Minibinder design against a Cro-like repressor

A phenylalanine in a loop near the C-terminus of the target, a Cro-like repressor, is the landmark of this site, with side chains from two helices of the 73-residue starting minibinder gathered around it. Every structure and every effect on binding described here is computed by prediction, and none is measured.

Target sequence: MCTSQVTFDYCKLRGRIVEKFGSQRAFADALKTSENQVSYKLNNKKKFEDREILHWCELLGIPDRDINLYFFTKSVQNV

Starting binder: SILNEKEHEELTKEVVEEAIRILRENDISEKDVKFFVFLLRRSLRTVYDRETLIREAEEFIPNFIAWVKFFNQ

Here is the predicted structure of the unmutated complex.
Amino acid sequence: MCTSQVTFDYCKLRGRIVEKFGSQRAFADALKTSENQVSYKLNNKKKFEDREILHWCELLGIPDRDINLYFFTKSVQNV
Amino acid sequence: SILNEKEHEELTKEVVEEAIRILRENDISEKDVKFFVFLLRRSLRTVYDRETLIREAEEFIPNFIAWVKFFNQ
């Protein structure tokens, strides 16, 4: 179970990256960025910029309707 | 209920205008308001069920506000 304080839950995004690219490193290469930059976004260390969200959706095949689900879903502790 | 193209455009405009008011009430910068309007319009583009469109917008707004405030801390 993913449990944390109020942060943003990127578990679906992590899963999609593995599904489409096999690894964060391979995905970072496709984005033409470093693996560290990908990791920072996925660990709530750095926010997504507007163009990044669209570019990630394009590469990962995420439909526009699912932007909220993949990028803006809060992680809330469940009982 | 299923929206036609004109109804979809009109409802989307209403929802976006309401979202803008809510974001401004929550002290969201104009840059981030514009960013959200862009994302919201894209996410609703293919949603033609009236009740679903409203519900999805209502869920997205607070998530985006929390996101902005989290990273501004």

The landmark is target Phe72, which meets binder Leu39 on helix 2 and Phe60, Asn63, Phe64 and Trp67 on helix 3. Helix 2 also lies against target Asp50, Ile53, Leu54 and Asp64, while the end of helix 3 reaches target Phe8 and the loop from Asn44 to Phe48. Each candidate makes one change to the binder and is compared with the incumbent, the best design up to that point.

1. Under S43A, predicted binding to the target is about the same. Binder Ser43, on helix 2, only grazes target Asp64 and Arg65, and alanine does likewise, so the serine hydroxyl appears to contribute little. Binder Arg42 loses its contact with target Leu54 at no evident cost. The starting design remains the incumbent.

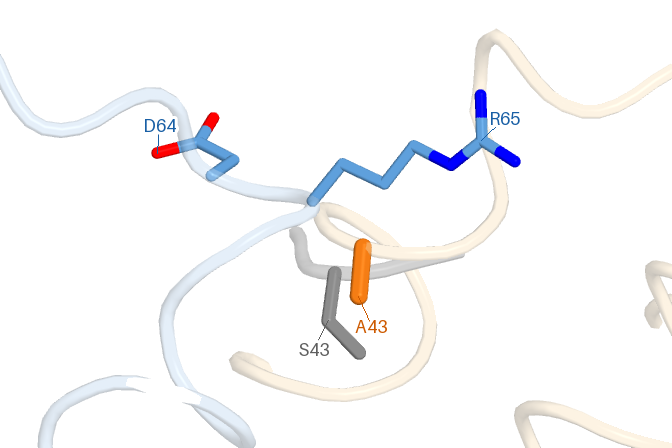
S43A beside target Asp64 and Arg65, with the old side chain in gray, the new one in orange and target residues in blue. The close-ups each come from a single predicted structure, whose polar contacts are dashed; the description keeps to bonds found in a majority of the models.

2. Next to the incumbent, the F71W variant is predicted to bind the target better. Binder Phe71, at the end of helix 3, rests against target Asn44, Lys46 and Lys47, and tryptophan keeps these neighbours while also reaching Lys45. Lysines have long hydrocarbon stems that can lie along an aromatic face, so the broader indole ring probably covers this loop more fully. F71W is carried forward.

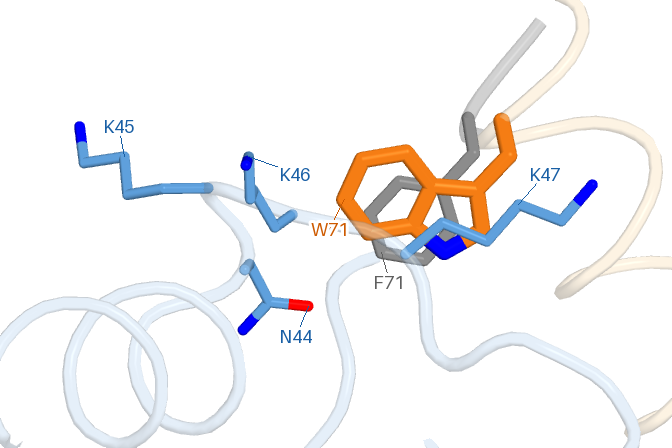
F71W with target Asn44, Lys45, Lys46 and Lys47.

3. Introduced into the incumbent, N63Y produces a large loss in predicted binding. Binder Asn63, on helix 3, hydrogen-bonds to target Asn68 and to the backbone of target Phe72, while also lying against that residue. Tyrosine touches Asn68, Phe72 and Lys74 but forms neither hydrogen bond. Contact from a bulky ring seems a poor substitute for a small amide that satisfies the target's polar groups, and the change is dropped.

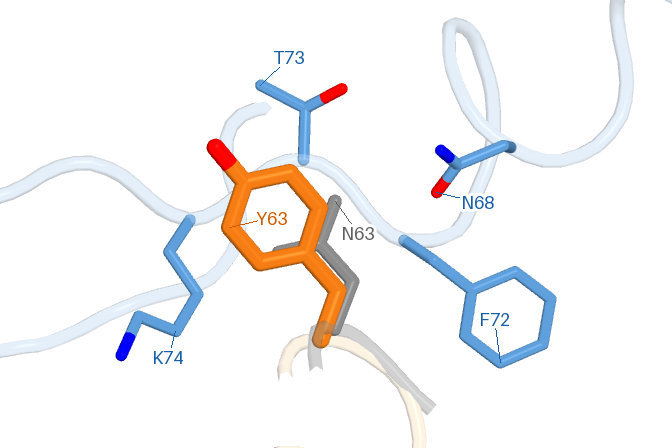
N63Y with target Asn68, Phe72, Thr73 and Lys74.

4. Predicted affinity following E59M is essentially unchanged. Binder Glu59 sits on helix 3 at the rim of the interface, where it just brushes target Asn68. Methionine removes the negative charge but comes no more firmly into contact, which suggests that the target makes little use of this side chain. Glu59 stays.

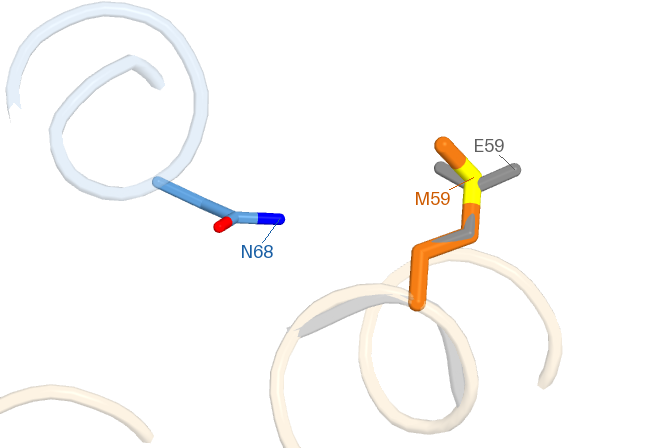
E59M near target Asn68.

5. Under S43Y, modelled binding is far worse. Where binder Ser43 hardly meets target Asp64 and Arg65, tyrosine presses against Arg65 and Asn68. Both already have partners, since Arg65 forms a salt bridge with binder Glu56 and Asn68 a hydrogen bond with binder Asn63. Given that alanine is tolerated, the likely trouble is a large ring crowding this polar patch, although the contacts alone do not establish that. The incumbent keeps Ser43.

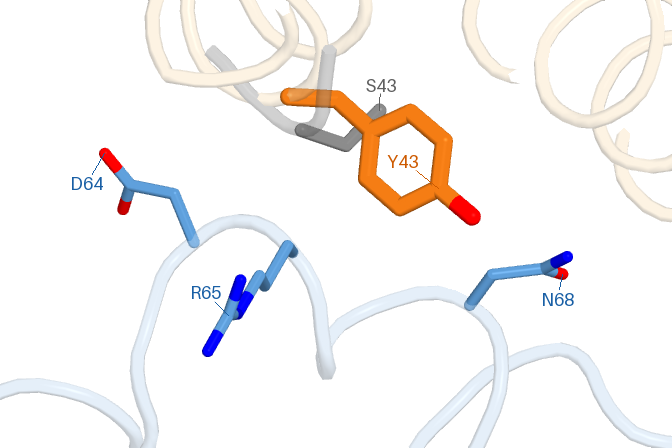
S43Y with target Asp64, Arg65 and Asn68.

6. Next to the incumbent, the F60M variant is expected to bind much more weakly. Binder Phe60, on helix 3, lies against target Asn68 and Phe72, whereas methionine holds only Asn68. Binder Asn63 also loses its hydrogen bond to the Phe72 backbone, and a new contact between binder Phe70 and target Val6 does not make up the difference. The rigid ring may both cover Phe72 and steady the polar contacts one turn away, which a flexible hydrophobic chain does less well. The change is not kept.

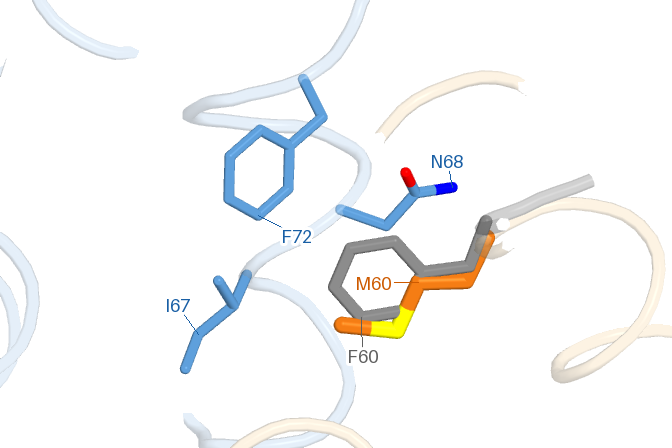
F60M with target Ile67, Asn68 and Phe72.

7. In the incumbent, F60P produces a steep drop in computed binding. Proline, like methionine, touches target Asn68 but leaves target Phe72, and this time binder Asn63 loses its hydrogen bond to Asn68. New contacts appear from binder Phe35 to target Leu54 and from binder Trp67 to target Ile53, hinting at a shifted fit. Proline may also distort helix 3, but the missing ring against Phe72 is the explanation that suits both replacements. Phe60 is retained.

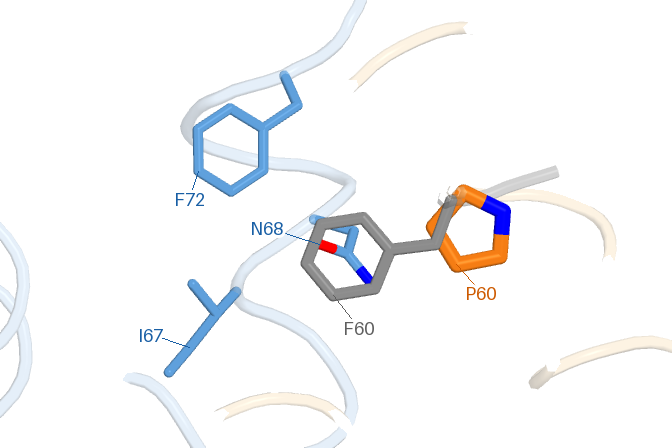
F60P with target Ile67, Asn68 and Phe72.

8. Affinity following R45Y is predicted to be about level with the incumbent's. Binder Arg45, on helix 2, forms a salt bridge with target Asp64, while tyrosine finds no stable partner on the target. The bridge may be dispensable because binder Arg42 pairs with the same aspartate, and because ion pairs open to water often contribute little. The incumbent stands, with Arg45.

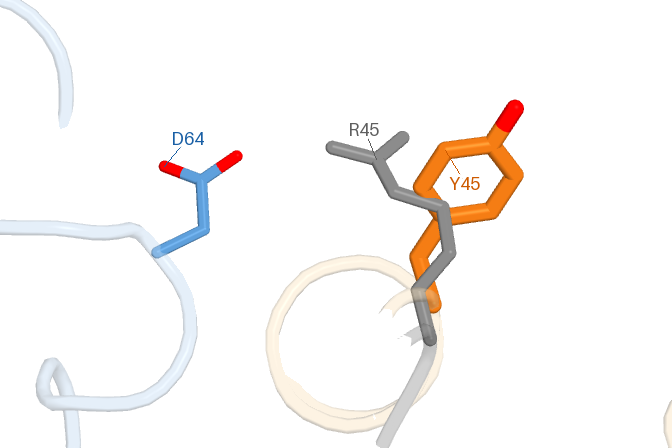
R45Y near target Asp64.

9. Under N63Q, predicted binding is much poorer. Glutamine offers the same amide as binder Asn63 on a chain one methylene longer. It still hydrogen-bonds to target Asn68 and touches target Phe72, but the hydrogen bond to the Phe72 backbone is gone. Tyrosine loses that bond too, which suggests that the position depends on the exact reach of the amide as well as its polarity. Asn63 stays.

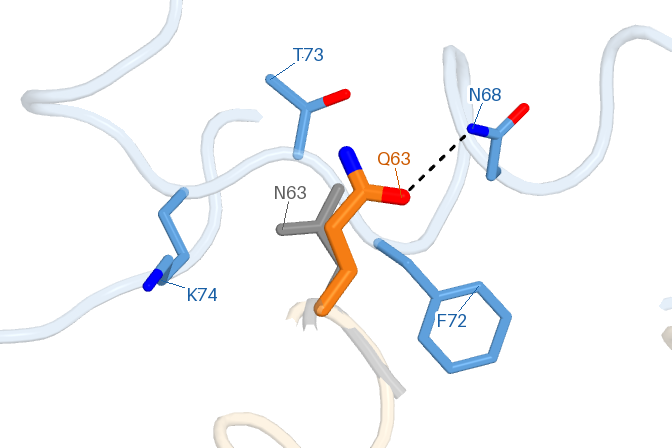
N63Q with target Asn68, Phe72, Thr73 and Lys74.

10. Compared with the incumbent, the W67Y variant binds better in the prediction. Binder Trp67, on helix 3, sits among target Phe8, Lys47 and Phe72. Tyrosine preserves these contacts and adds a hydrogen bond to the backbone of target Phe48. The smaller ring appears sufficient for this aromatic pocket, and its hydroxyl probably supplies the gain by pairing with a main-chain group. The incumbent now carries W67Y+F71W.

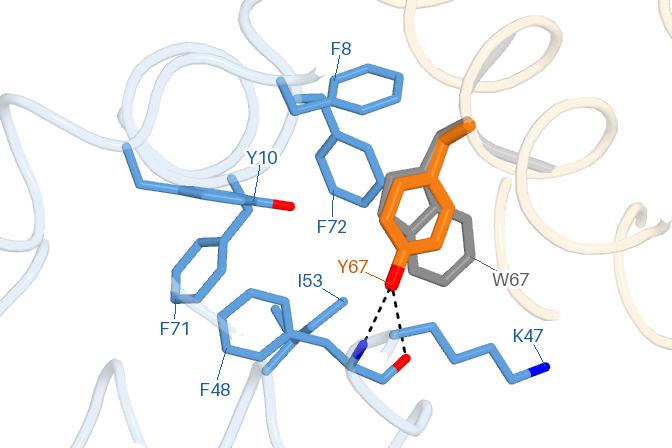
W67Y with nearby target residues, including Phe8, Lys47, Phe48 and Phe72.

11. Introduced into the new incumbent, L11A produces no net change in predicted binding. Binder position 11 is on helix 1, and neither leucine nor alanine has a lasting contact with the target. Binder Arg42 regains its contact with target Leu54, which again seems to matter little. The change is not adopted.

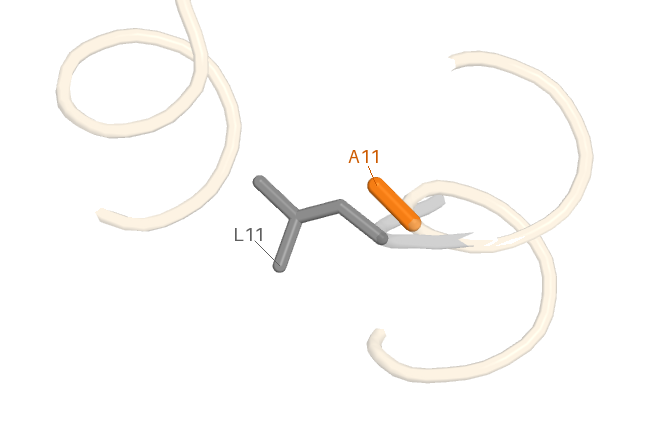
L11A, with no target residue close enough to be drawn.

12. Computed affinity following K6E turns out much the same. The change reverses a charge near the start of binder helix 1, where neither side chain engages the target. This position is presumably too far from the interface for its charge to count, and Lys6 is kept.

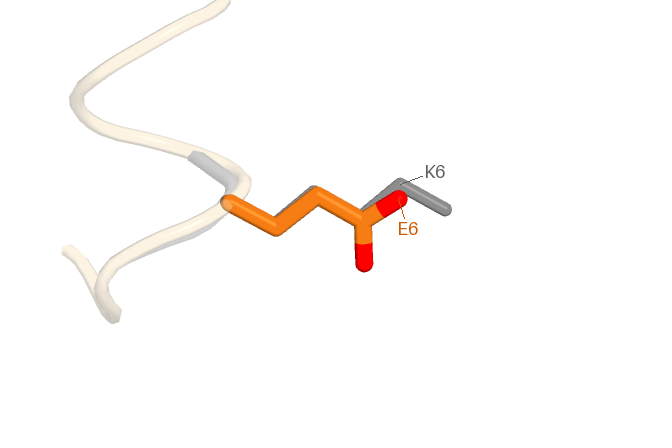
K6E, with no target residue near enough to appear.

13. Under W71F, binding is predicted to be worse. This restores the original binder residue, now with Tyr67 one turn away. Phenylalanine still meets target Asn44, Lys46 and Lys47 but gives up Lys45, mirroring candidate 2. The larger ring is therefore favored with either tryptophan or tyrosine at position 67, probably for its wider coverage of the loop. Trp71 remains.

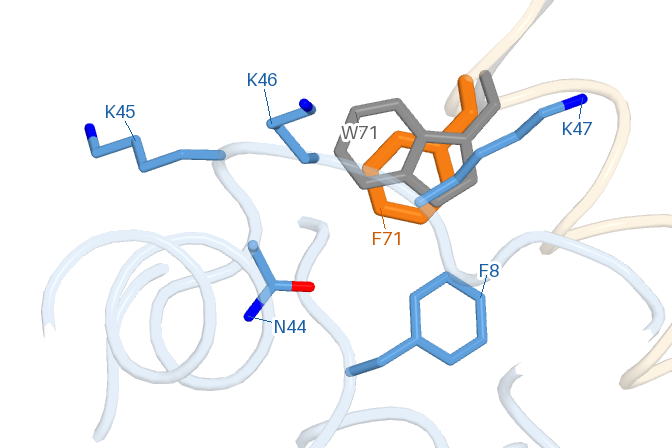
W71F with target Phe8 and the loop from Asn44 to Lys47.

14. Next to the incumbent, the N63M variant is modelled as binding far worse. In this incumbent, binder Asn63 hydrogen-bonds to target Asn68 and the Phe72 backbone and also touches target Lys74. Methionine lies against Asn68 and Phe72 but forms neither bond and leaves Lys74. The loss it shares with tyrosine and glutamine is the backbone hydrogen bond, the likeliest common cause of their poor showing. The change is discarded.

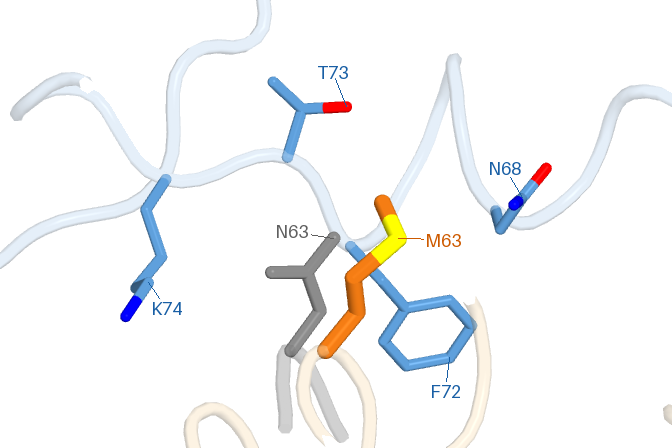
N63M with target Asn68, Phe72, Thr73 and Lys74.

15. Introduced into the W67Y+F71W incumbent, S43A produces neither a clear gain nor a clear loss in predicted binding. As in candidate 1, serine and alanine both merely skim target Asp64 and Arg65, consistent with small size mattering more than the hydroxyl. Binder Asn63 slips away from target Lys74 but keeps its hydrogen bonds. Ser43 stays.

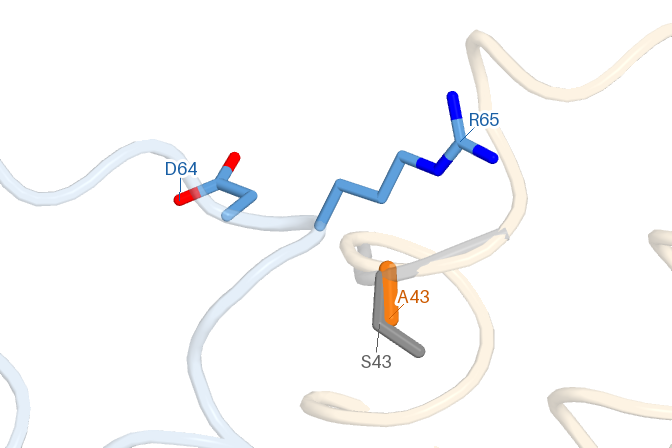
S43A beside target Asp64 and Arg65.

16. Expected affinity following R41K is about unchanged. Binder Arg41 is on helix 2 but has no consistent contact with the target, and lysine keeps the positive charge without finding one. The contact between binder Asn63 and target Lys74 again disappears without apparent penalty. The incumbent is retained.

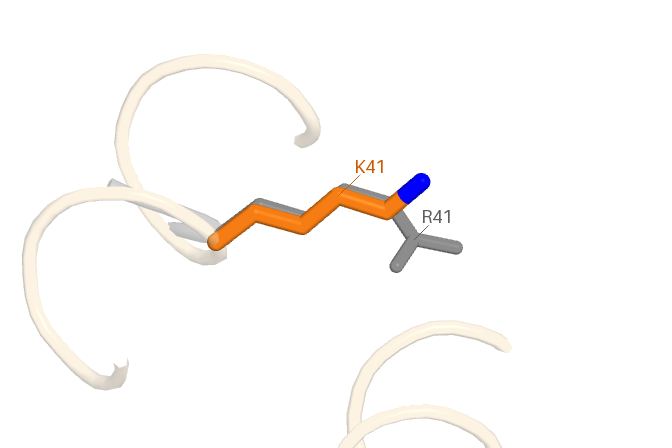
R41K, with no target residue within drawing range.

17. Under F35L, predicted binding is roughly unaffected. Binder Phe35, early in helix 2, lies against target Asp50 and Ile53, and the smaller leucine reaches only Asp50. Binder Asn63 also loses touch with target Lys74. Unlike the ring at position 60, this one seems replaceable by an aliphatic side chain, perhaps because it sits at the edge of the site. The incumbent keeps Phe35.

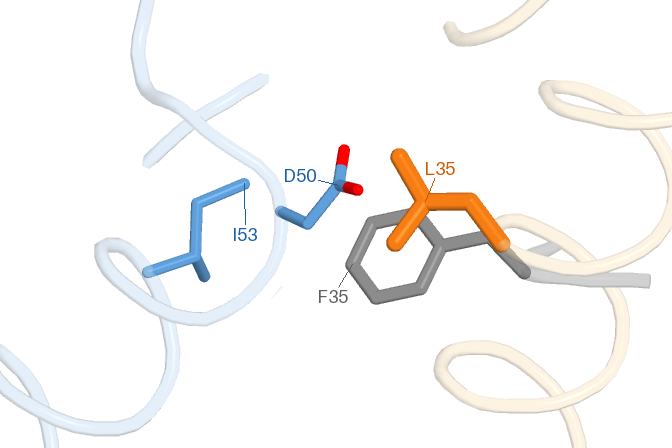
F35L with target Asp50 and Ile53.

The best design overall is the starting binder with W67Y+F71W. It is predicted to bind far better than the start, and its interface is modelled with confidence.

Final binder: SILNEKEHEELTKEVVEEAIRILRENDISEKDVKFFVFLLRRSLRTVYDRETLIREAEEFIPNFIAYVKFWNQ

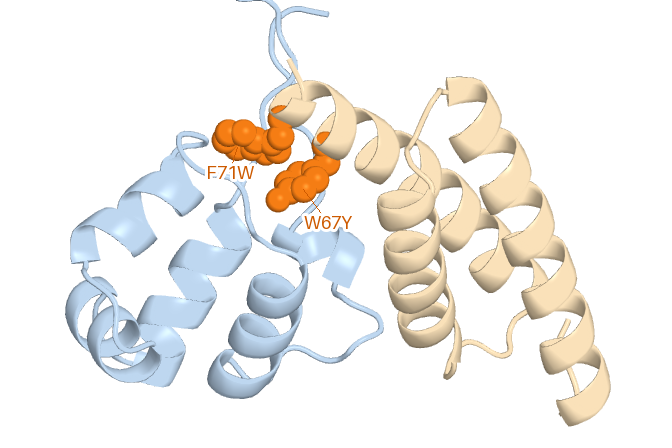
The whole final complex, with the target in pale blue, the binder in pale orange and the side chains that differ from the start as orange spheres.

The predictions favor a binder whose helix 3 combines aromatic packing with well-placed hydrogen bonds to the target's backbone. Position 60 favors phenylalanine against target Phe72, and position 63 favors asparagine, which reaches both target Asn68 and the Phe72 backbone. Position 67 does better with tyrosine, which fits among target Phe8, Lys47 and Phe72 and bonds to the Phe48 backbone. Position 71 does better with the broad ring of tryptophan along the lysine-rich target loop. Binder Phe38, Leu39, Phe64 and Phe70 add hydrophobic contact, and Arg42 and Glu56 pair with target Asp64 and Arg65, but these positions are not varied, so their individual worth is unknown.

The predictions argue against a bulky ring at binder position 43, where serine or alanine suffices, against giving up the ring at 60, and against longer or less polar side chains at 63, even glutamine. The changes tried at binder positions 6, 11, 35, 41, 45 and 59 leave predicted binding about where it is.